User: The target is the putative phospholipid-binding protein MlaC from Alphaproteobacteria: MKFKSFFLFLILTCSFFLQKNTGYFLVHAINNPGQYIISTTEKAINALTDNSITQNEKEKRFGKLFDENFDVPSISRFVLGKYWKSATTNQKKVFFVTFRNYMVKTYSSRFSEYSGEKLSLVNYENEPNSKLFVVHTALNRPNDPPIKVDWRVGLKKDRYVILDIIIEGISLAVTQRSEFVSVIDHNDGNLDNLIKLLKEKS

The starting binder is a nanobody: DVQLVESGGGVVQPGGSLRLSCVASGYNSVPLGAGWYRQAPGKEREKVAHILGLSRITYADSAKGRFTISRDESKNTVYLQMNSLRPEDTAAYYCRAFLLFKARFYWGQGTLVTVSS

Modelled complex:
């Protein structure tokens, strides 16, 4: 059974055969959040499943895609939960860099297990009276039912940004917050312990 | 360290019931996917029940109508309720979970279920 590759690409997974679609998507205006998600995930798969690159190059490419497409400042604030308000300016700056590097290291290595899963658009909807969208996608797998993947997307000035990924109803951002807050809680509310732990894992 | 811990196995007569529990020690979030597998002596490990996300549940044919998988988010626990047990349900039962923050699968060490008169 191939369940090992099942979850590897839930975050950025799309089909590998984006074979000849290089270079021209910037000419086509990305005018809706559904097309944005599909084109961005296709670009990520193409860049990260290249068999000829080293892991260090995968981290560099993933880092660039992460910084460009995710609202990393807002996500980093969200995942600290109640501890954001009590964090100092310096702790916020150090946490942001540490969190970003941790995410890049943790997730870039998982693309070596990509096995051809394909992301397809179902639809998208605007959250009422906002610049916020939910994009509904399906991750298609050989021999298994599709996995429901929903994307929270914001329109920020002149571009779309990803705020959250929800896999079969489970939010990545909420999961991350629960784990981080638990670490801080179990260390007497000391954010520096979380920062140290994340540096050790990255 | 994260570890999956099963409990609730034991010896029961045919027609009886058992409830298995699986807790992800050292992990404070709902597992993205979780399931129960079993292995009888001399047989390959087989899927019994799986829950993906909050509510997508599948059962092996041998379990349908008798077994129920569920989760309690407040206790971070996945259950397998086994009713109308038969001697052929005798096996070691294993929990398997994908922990999203860890980005990997974990297996439990197993709990033994014996159905005999």
């Amino acid at each position: 059974m191939k369940f090992k590759s099942f979850f590897l690409f839930l975050i950025l997974t799309c089909s590998f055969f984006l074979q000849k679609n290089t270079g021209y998507f910037l000419v086509h205006a990305i005018n809706n959040p559904g097309q944005y998600i599909i084109s961005t995930t296709e670009k990520a798969i193409n860049a990260l499943t290249d068999n000829s690159i080293t892991q260090n190059e995968k981290e560099k490419r993933f880092g660039k895609l992460f910084d460009e497409n995710f609202d990393v400042p807002s996500i980093s604030r969200f995942v600290l939960g109640k501890y954001w308000k009590s964090a100092t300016t310096n702790q916020k700056k150090v946490f942001f860099v540490t969190f970003r590097n941790y995410m890049v290291k943790t997730y870039s290595s998982r693309f070596s297990e990509y096995s051809g899963e394909k992301l397809s658009l179902v639809n998208y909807e605007n959250e009422p009276n906002s610049k916020l969208f939910v994009v509904h996608t399906a991750l298609n797998r050989p021999n298994d039912p599709p996995i429901k993947v929903d994307w929270r997307v914001g329109l920020k000035k002149d571009r779309y940004v990803i705020l959250d990924i929800i896999i079969e109803g489970i939010s990545l951002a909420v999961t991350q917050r629960s784990e981080f807050v638990s670490v801080i809680d179990h260390n007497d509310g000391n954010l520096d312990n979380l920062i140290k732990l994340l540096k050790e894992k990255s | 360290d994260v570890q999956l811990v099963e409990s609730g196995g034991g010896v029961v007569q045919p027609g009886g019931s058992l409830r298995l529990s699986c807790v992800a020690s050292g992990y404070n979030s709902v597992p993205l996917g979780a399931g129960w597998y079993r292995q009888a002596p001399g047989k390959e490990r087989e899927k019994v029940a799986h829950i993906l996300g909050l509510s997508r549940i599948t059962y092996a044919d041998s379990a349908k109508g008798r077994f129920t998988i569920s989760r309690d988010e407040s206790k971070n626990t996945v259950y397998l309720q086994m009713n109308s047990l038969r001697p052929e349900d005798t096996a070691a039962y294993y929990c398997r979970a994908f922990l999203l923050f860890k980005a990997r699968f974990y297996w439990g060490q197993g709990t033994l279920v014996t159905v005999s008169s």

Where do they meet?

Model: Numbering runs sequentially along each chain, without an antibody scheme. The binder's CDR1 lies against the target helix bearing T175, S178, E179 and S182, and reaches target I167 and I170. CDR2 meets target P146, I147 and the loop from E168 to I170. CDR3 sits among helical target residues, including Y102, R110, L172 and F180.

Each effect described here rests on how a structure prediction model rates the interface, so structures and outcomes alike are computed, not measured. Each candidate is compared with the reference, the best design up to that point.

User: What does L52Y do in CDR2?

Model: It brings a large predicted loss. The binder's leucine rests against target I147 and E168, whereas with tyrosine the model cannot place the binder reliably. The aromatic ring is probably the wrong shape for that space.

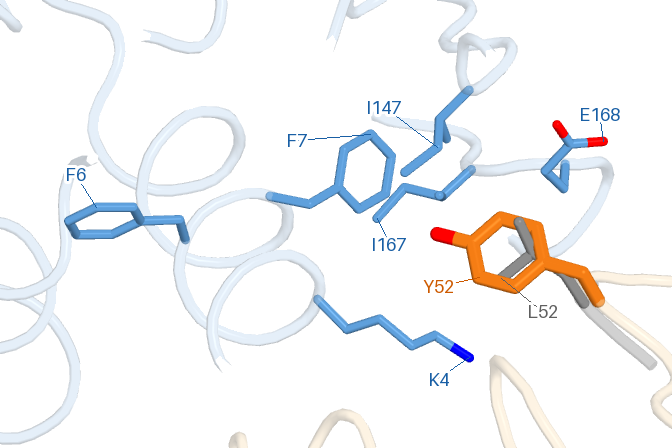
L52Y is shown near target I147, I167 and E168, with the old side chain gray, the new one orange and target residues blue. Each close-up shows one of several predicted models, with close polar atoms joined by dashes; the text counts only contacts that most of the models share.

User: And R104S, in CDR3?

Model: That mutation is computed to be favorable. The arginine has no consistent partner, while serine just brushes target R110, and binder F101 gains a backbone hydrogen bond to target Y102. A small, uncharged residue may let the loop settle better. R104S joins the reference.

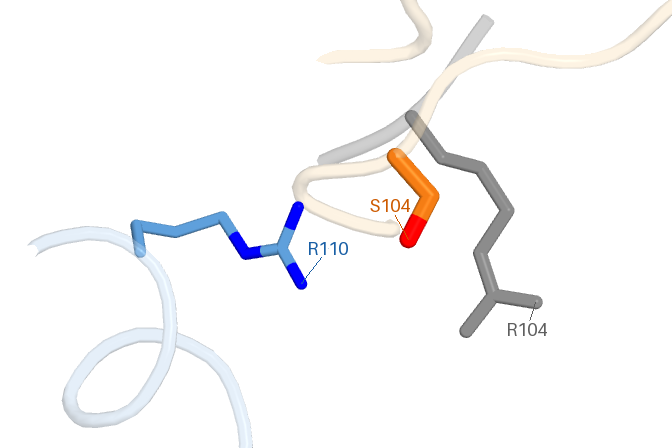
Binder R104S is shown beside target R110.

User: How does L100R fare in the same loop?

Model: The result is a large predicted loss. Binder L100 leans on target L172 and makes a backbone hydrogen bond to target Y107. With arginine, no dependable binding arrangement emerges, plausibly because a long, charged side chain is ill suited to these hydrophobic surroundings.

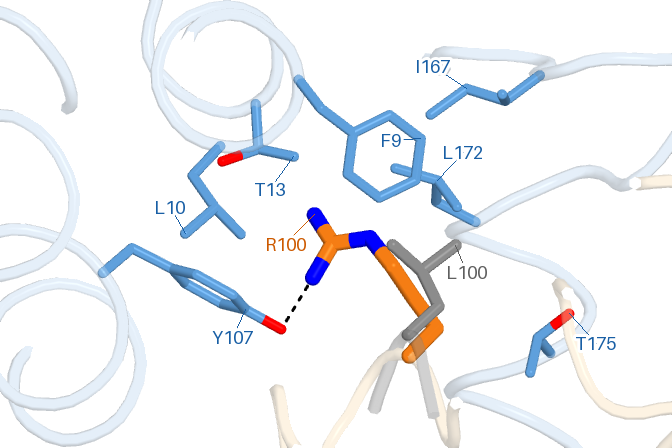
Binder L100R is shown with target residues including Y107, L172 and T175.

User: What about Y27H in CDR1?

Model: It is computed to be unfavorable. Tyrosine lies against target E179, but histidine contacts target L197 instead. Binder S29 also loses its hold on target T175 and its backbone hydrogen bond to E179, which suggests that the tyrosine helps position its neighbors.

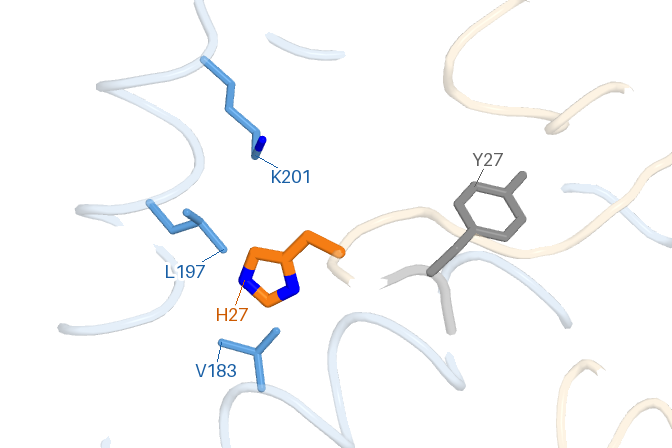
Y27H is shown near target V183, L197 and K201, with the old binder laid onto the new pose.

User: What happens with R56G in CDR2?

Model: This candidate shows a large predicted loss. Binder R56 forms a salt bridge with target E168 and a hydrogen bond to the backbone of target P146. Glycine has no side chain to supply either, and the binder's placement becomes uncertain.

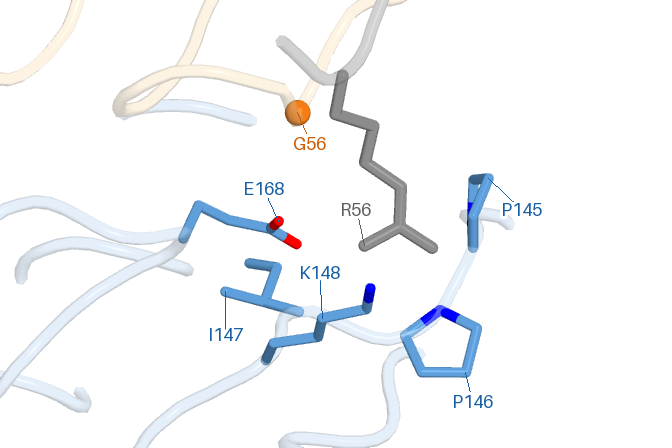
Binder R56G is shown with target P146, I147 and E168.

User: How about S29L in CDR1?

Model: It is computed to be strongly unfavorable. The serine nestles against target T175, hydrogen bonds to its backbone, and bonds to target E179 through both side chain and backbone. Leucine keeps no stable contact.

The disturbance spreads: binder N28 loses its backbone bond to E179 and its packing against target S182, and binder V30 leaves target I170. A new backbone bond from binder F101 to E179 does not compensate. The site seems to need a small hydrogen-bonding group.

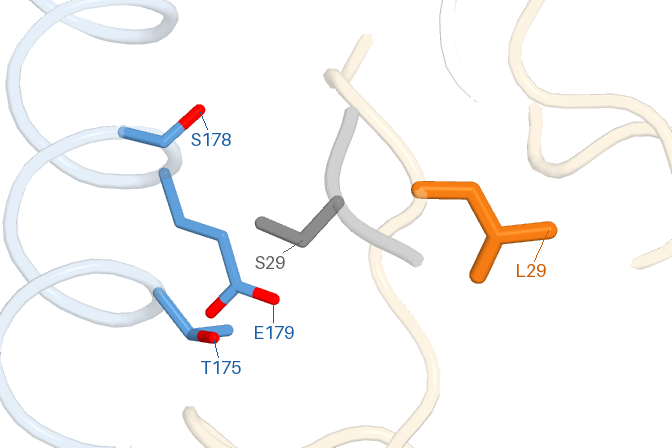
Binder S29L is shown against target T175, S178 and E179.

User: What does R56A give?

Model: A large predicted loss. Alanine touches target E168 but cannot form the salt bridge or the bond to target P146. The binder shifts, and its N28 and S29 lose contacts with target E179 and T175, respectively. The arginine therefore appears to steady the interface well beyond CDR2.

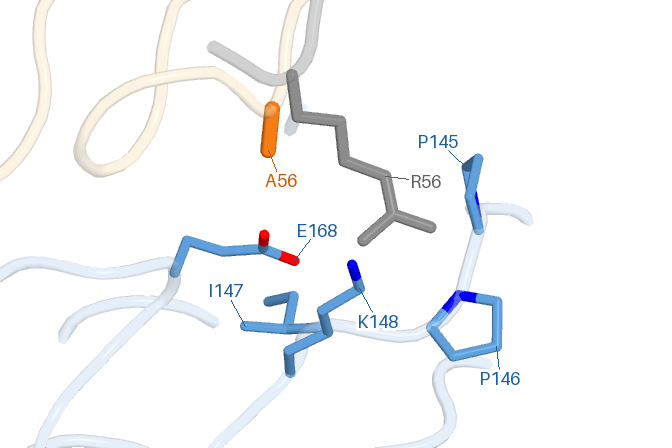
Binder R56A is shown near target P145, P146 and E168.

User: And L54W, also in CDR2?

Model: Tryptophan there is computed to be unfavorable. Like leucine, it makes a backbone-to-backbone hydrogen bond with target E168 and covers target G169 and I170, and it even adds a bond to the G169 backbone. However, binder F101 loses its backbone bond to target Y102. The extra bulk may carry a cost elsewhere, though the local contacts do not explain the loss.

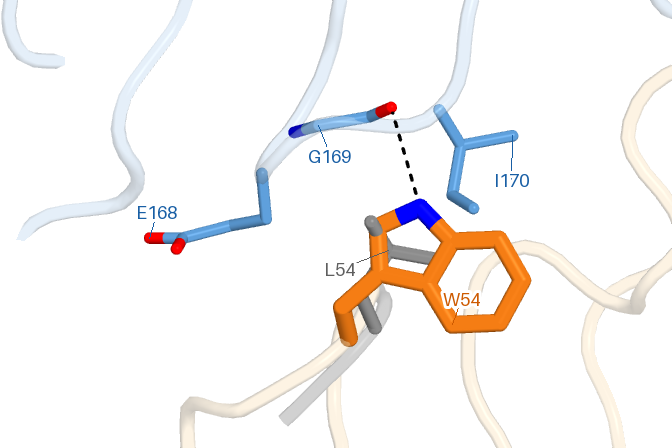
Binder L54W is shown along target E168, G169 and I170.

User: What is the effect of R56M?

Model: Methionine gives a large predicted loss, with no reliable docking. It has much of arginine's length but lacks the charged, hydrogen-bonding tip that engages target E168 and P146. Taken with glycine and alanine, this suggests that the tip is what matters.

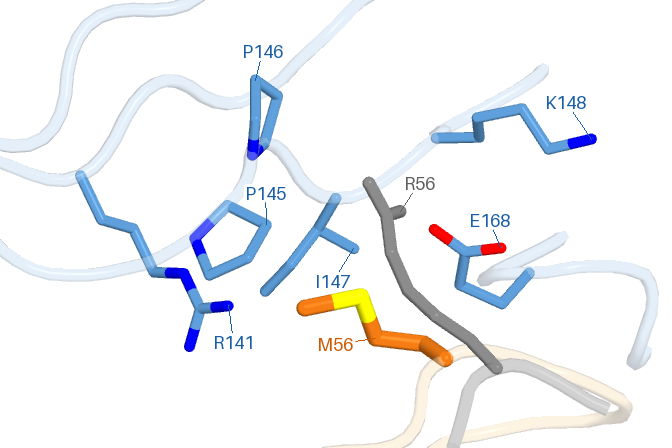
Binder R56M is shown with target residues including R141, P146 and E168.

User: How does L52I compare with the reference?

Model: It is computed to be highly unfavorable. Where leucine packs against target I147 and E168, isoleucine only grazes them and target R141. The binder moves, and its V30 loses contact with target I170. Isoleucine is the same size but branches closer to the backbone, so this result, like the one for tyrosine, points to a strict shape requirement.

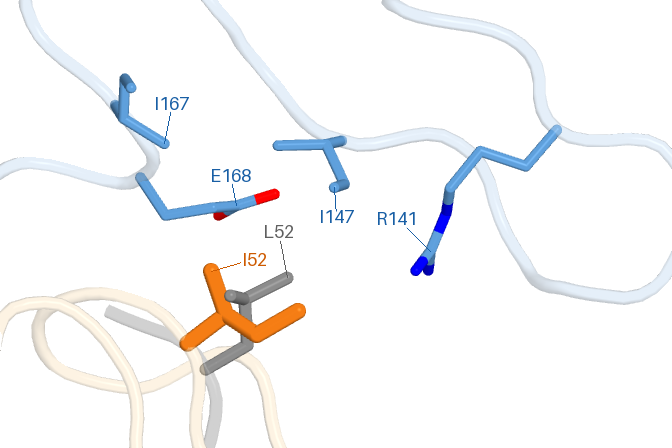
Binder L52I is shown among target R141, I147, I167 and E168.

User: And the same swap in CDR3, L100I?

Model: The prediction is essentially unchanged. Isoleucine keeps the backbone bond to target Y107 and the contact with target L172. It also reaches target T175, while binder S29 stops packing against that residue. This position seems to accept either aliphatic shape, although it rejects arginine. The reference keeps leucine.

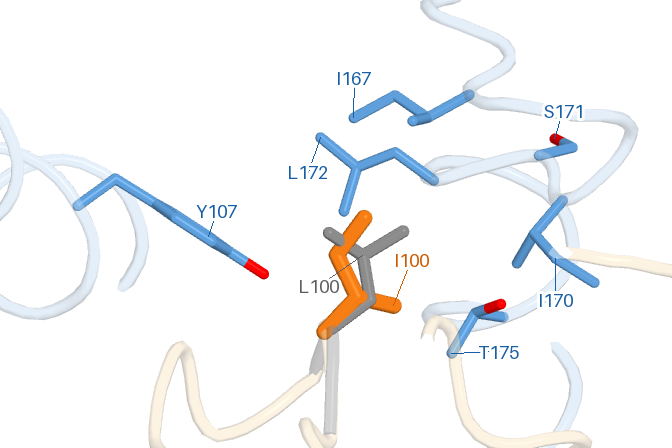
Binder L100I is shown with target residues including Y107, L172 and T175.

User: What does S104D do?

Model: It causes a large predicted loss. Serine has only a light touch on target R110, and with aspartate the model finds no trustworthy arrangement. An acid might be expected to pair with that arginine, so the contacts do not explain this result. Of the three residues tried here, the uncharged one does best.

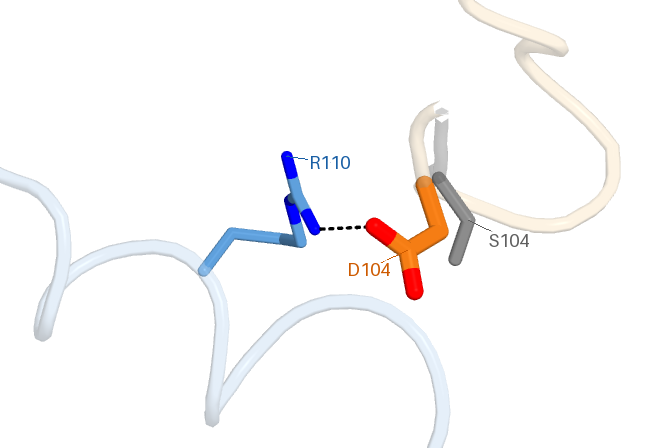
Binder S104D is shown beside target R110.

User: What about S29G?

Model: That is a predicted loss. The serine's hydrogen bonds to target T175 and E179 disappear, leaving glycine in faint contact with target S178 and E179. The loss is smaller than with leucine, which would fit a site where losing the hydroxyl hurts and adding bulk hurts further.

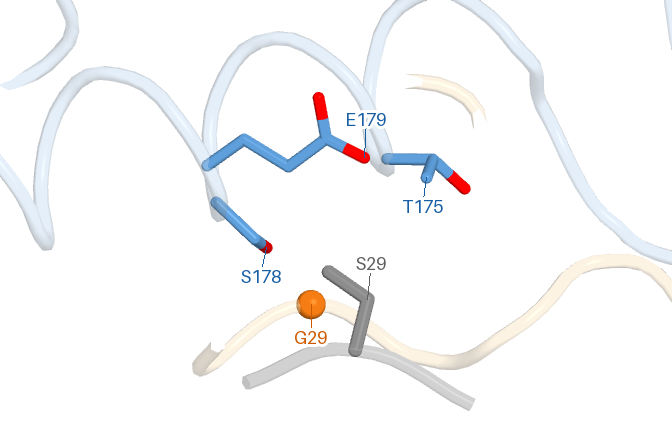
Binder S29G is shown next to target T175, S178 and E179.

User: How does F101S fare in CDR3?

Model: This mutation is computed to be strongly unfavorable. Binder F101 sits against target Y102, Q176, E179 and F180, with a backbone hydrogen bond to Y102. With serine, the binder has no well-defined position, probably because so small a side chain cannot replace the ring's broad packing surface.

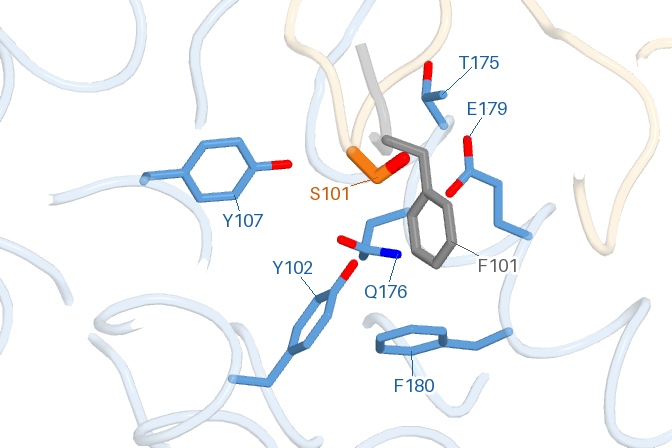
Binder F101S is shown among target Y102, Q176, E179 and F180.

User: And N28T in CDR1?

Model: Threonine yields a predicted gain. Asparagine makes a backbone hydrogen bond to target E179, and both touches and hydrogen bonds to target S182. Threonine keeps the backbone bond and the packing, but trades the S182 bond for bonds to target S178 and E179. Its short, hydroxyl-bearing side chain seems better matched to this polar helix face. N28T is carried forward alongside R104S.

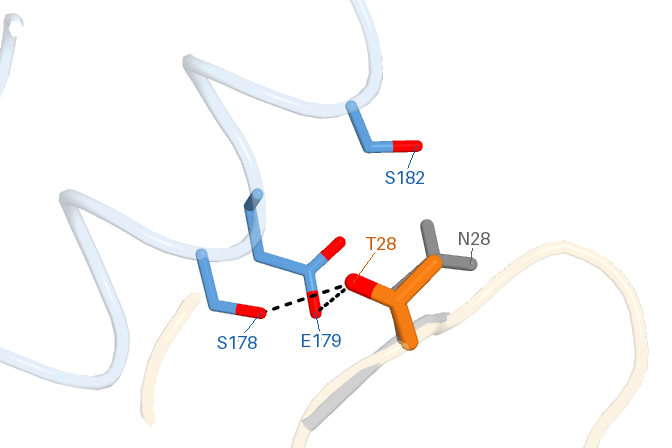
Binder N28T is shown against target S178, E179 and S182.

User: What happens with A103L in CDR3?

Model: A large predicted loss follows. Alanine and leucine both contact target T106, Y107 and R110, and both make a backbone hydrogen bond to R110. The unchanged contacts leave the result unexplained, though crowding by the larger side chain is one possibility.

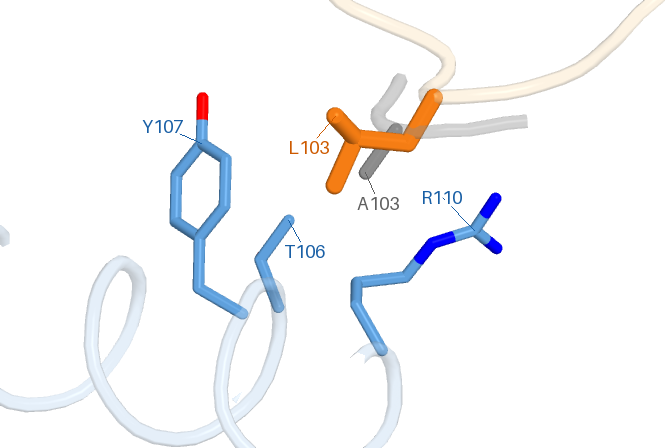
Binder A103L is shown with target T106, Y107 and R110.

User: What about F101L?

Model: Leucine is computed to be unfavorable. It retains target Q176 and E179 and picks up T175, but loses the aromatic partners Y102 and F180, along with the backbone bond to Y102. CDR1 loosens too: binder Y27 leaves target E179, and binder T28 and S29 lose bonds to target S178 and T175, respectively. Leucine's loss is milder than serine's, suggesting that hydrophobic bulk only partly replaces the ring.

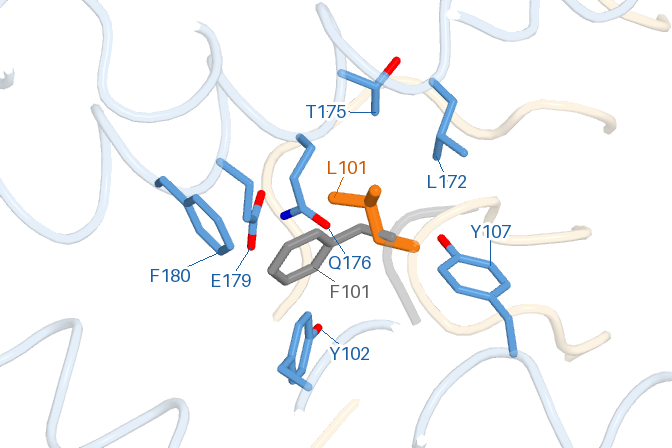
Binder F101L is shown with target residues including Y102, T175, Q176, E179 and F180.

User: Which design comes out best overall?

Model: The one carrying N28T+R104S, which shows a large predicted gain over the start and a confidently modelled interface. Its sequence is: DVQLVESGGGVVQPGGSLRLSCVASGYTSVPLGAGWYRQAPGKEREKVAHILGLSRITYADSAKGRFTISRDESKNTVYLQMNSLRPEDTAAYYCRAFLLFKASFYWGQGTLVTVSS

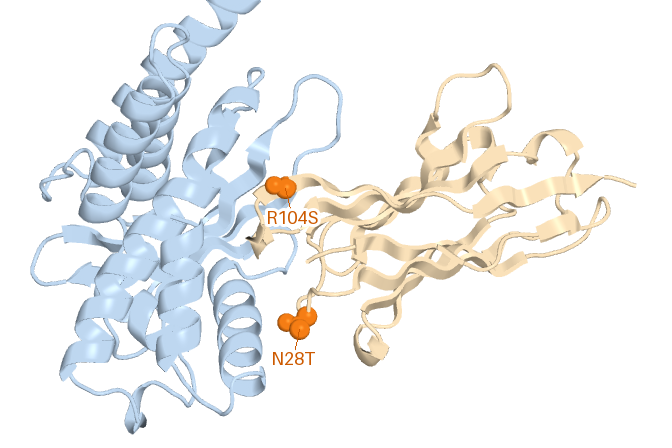
The whole final complex is shown with the target pale blue, the binder pale orange and the side chains that differ from the start as orange spheres.

User: So what does this target want from a binder?

Model: The predictions favor contributions from all three loops. In CDR1, they favor tyrosine at binder position 27 and small hydroxyl side chains at 28 and 29, which hydrogen bond to target T175, S178 and E179. Binder V30 and L32 cover target I170, though neither is varied here.

In CDR2, they favor leucine at 52 against target I147, leucine over tryptophan at 54, and arginine at 56 to engage target E168 and the P146 backbone.

In CDR3, they favor leucine or isoleucine at 100 against target L172, phenylalanine at 101 against target Y102 and F180, alanine over leucine at 103, and a small, neutral serine at 104.

The changes to avoid, by these predictions, are removing the charged tip at binder position 56, the hydroxyl at 29 or the ring at 101, altering the leucine's shape at 52, adding bulk at 29, 54 or 103, and placing arginine at 100 or aspartate at 104.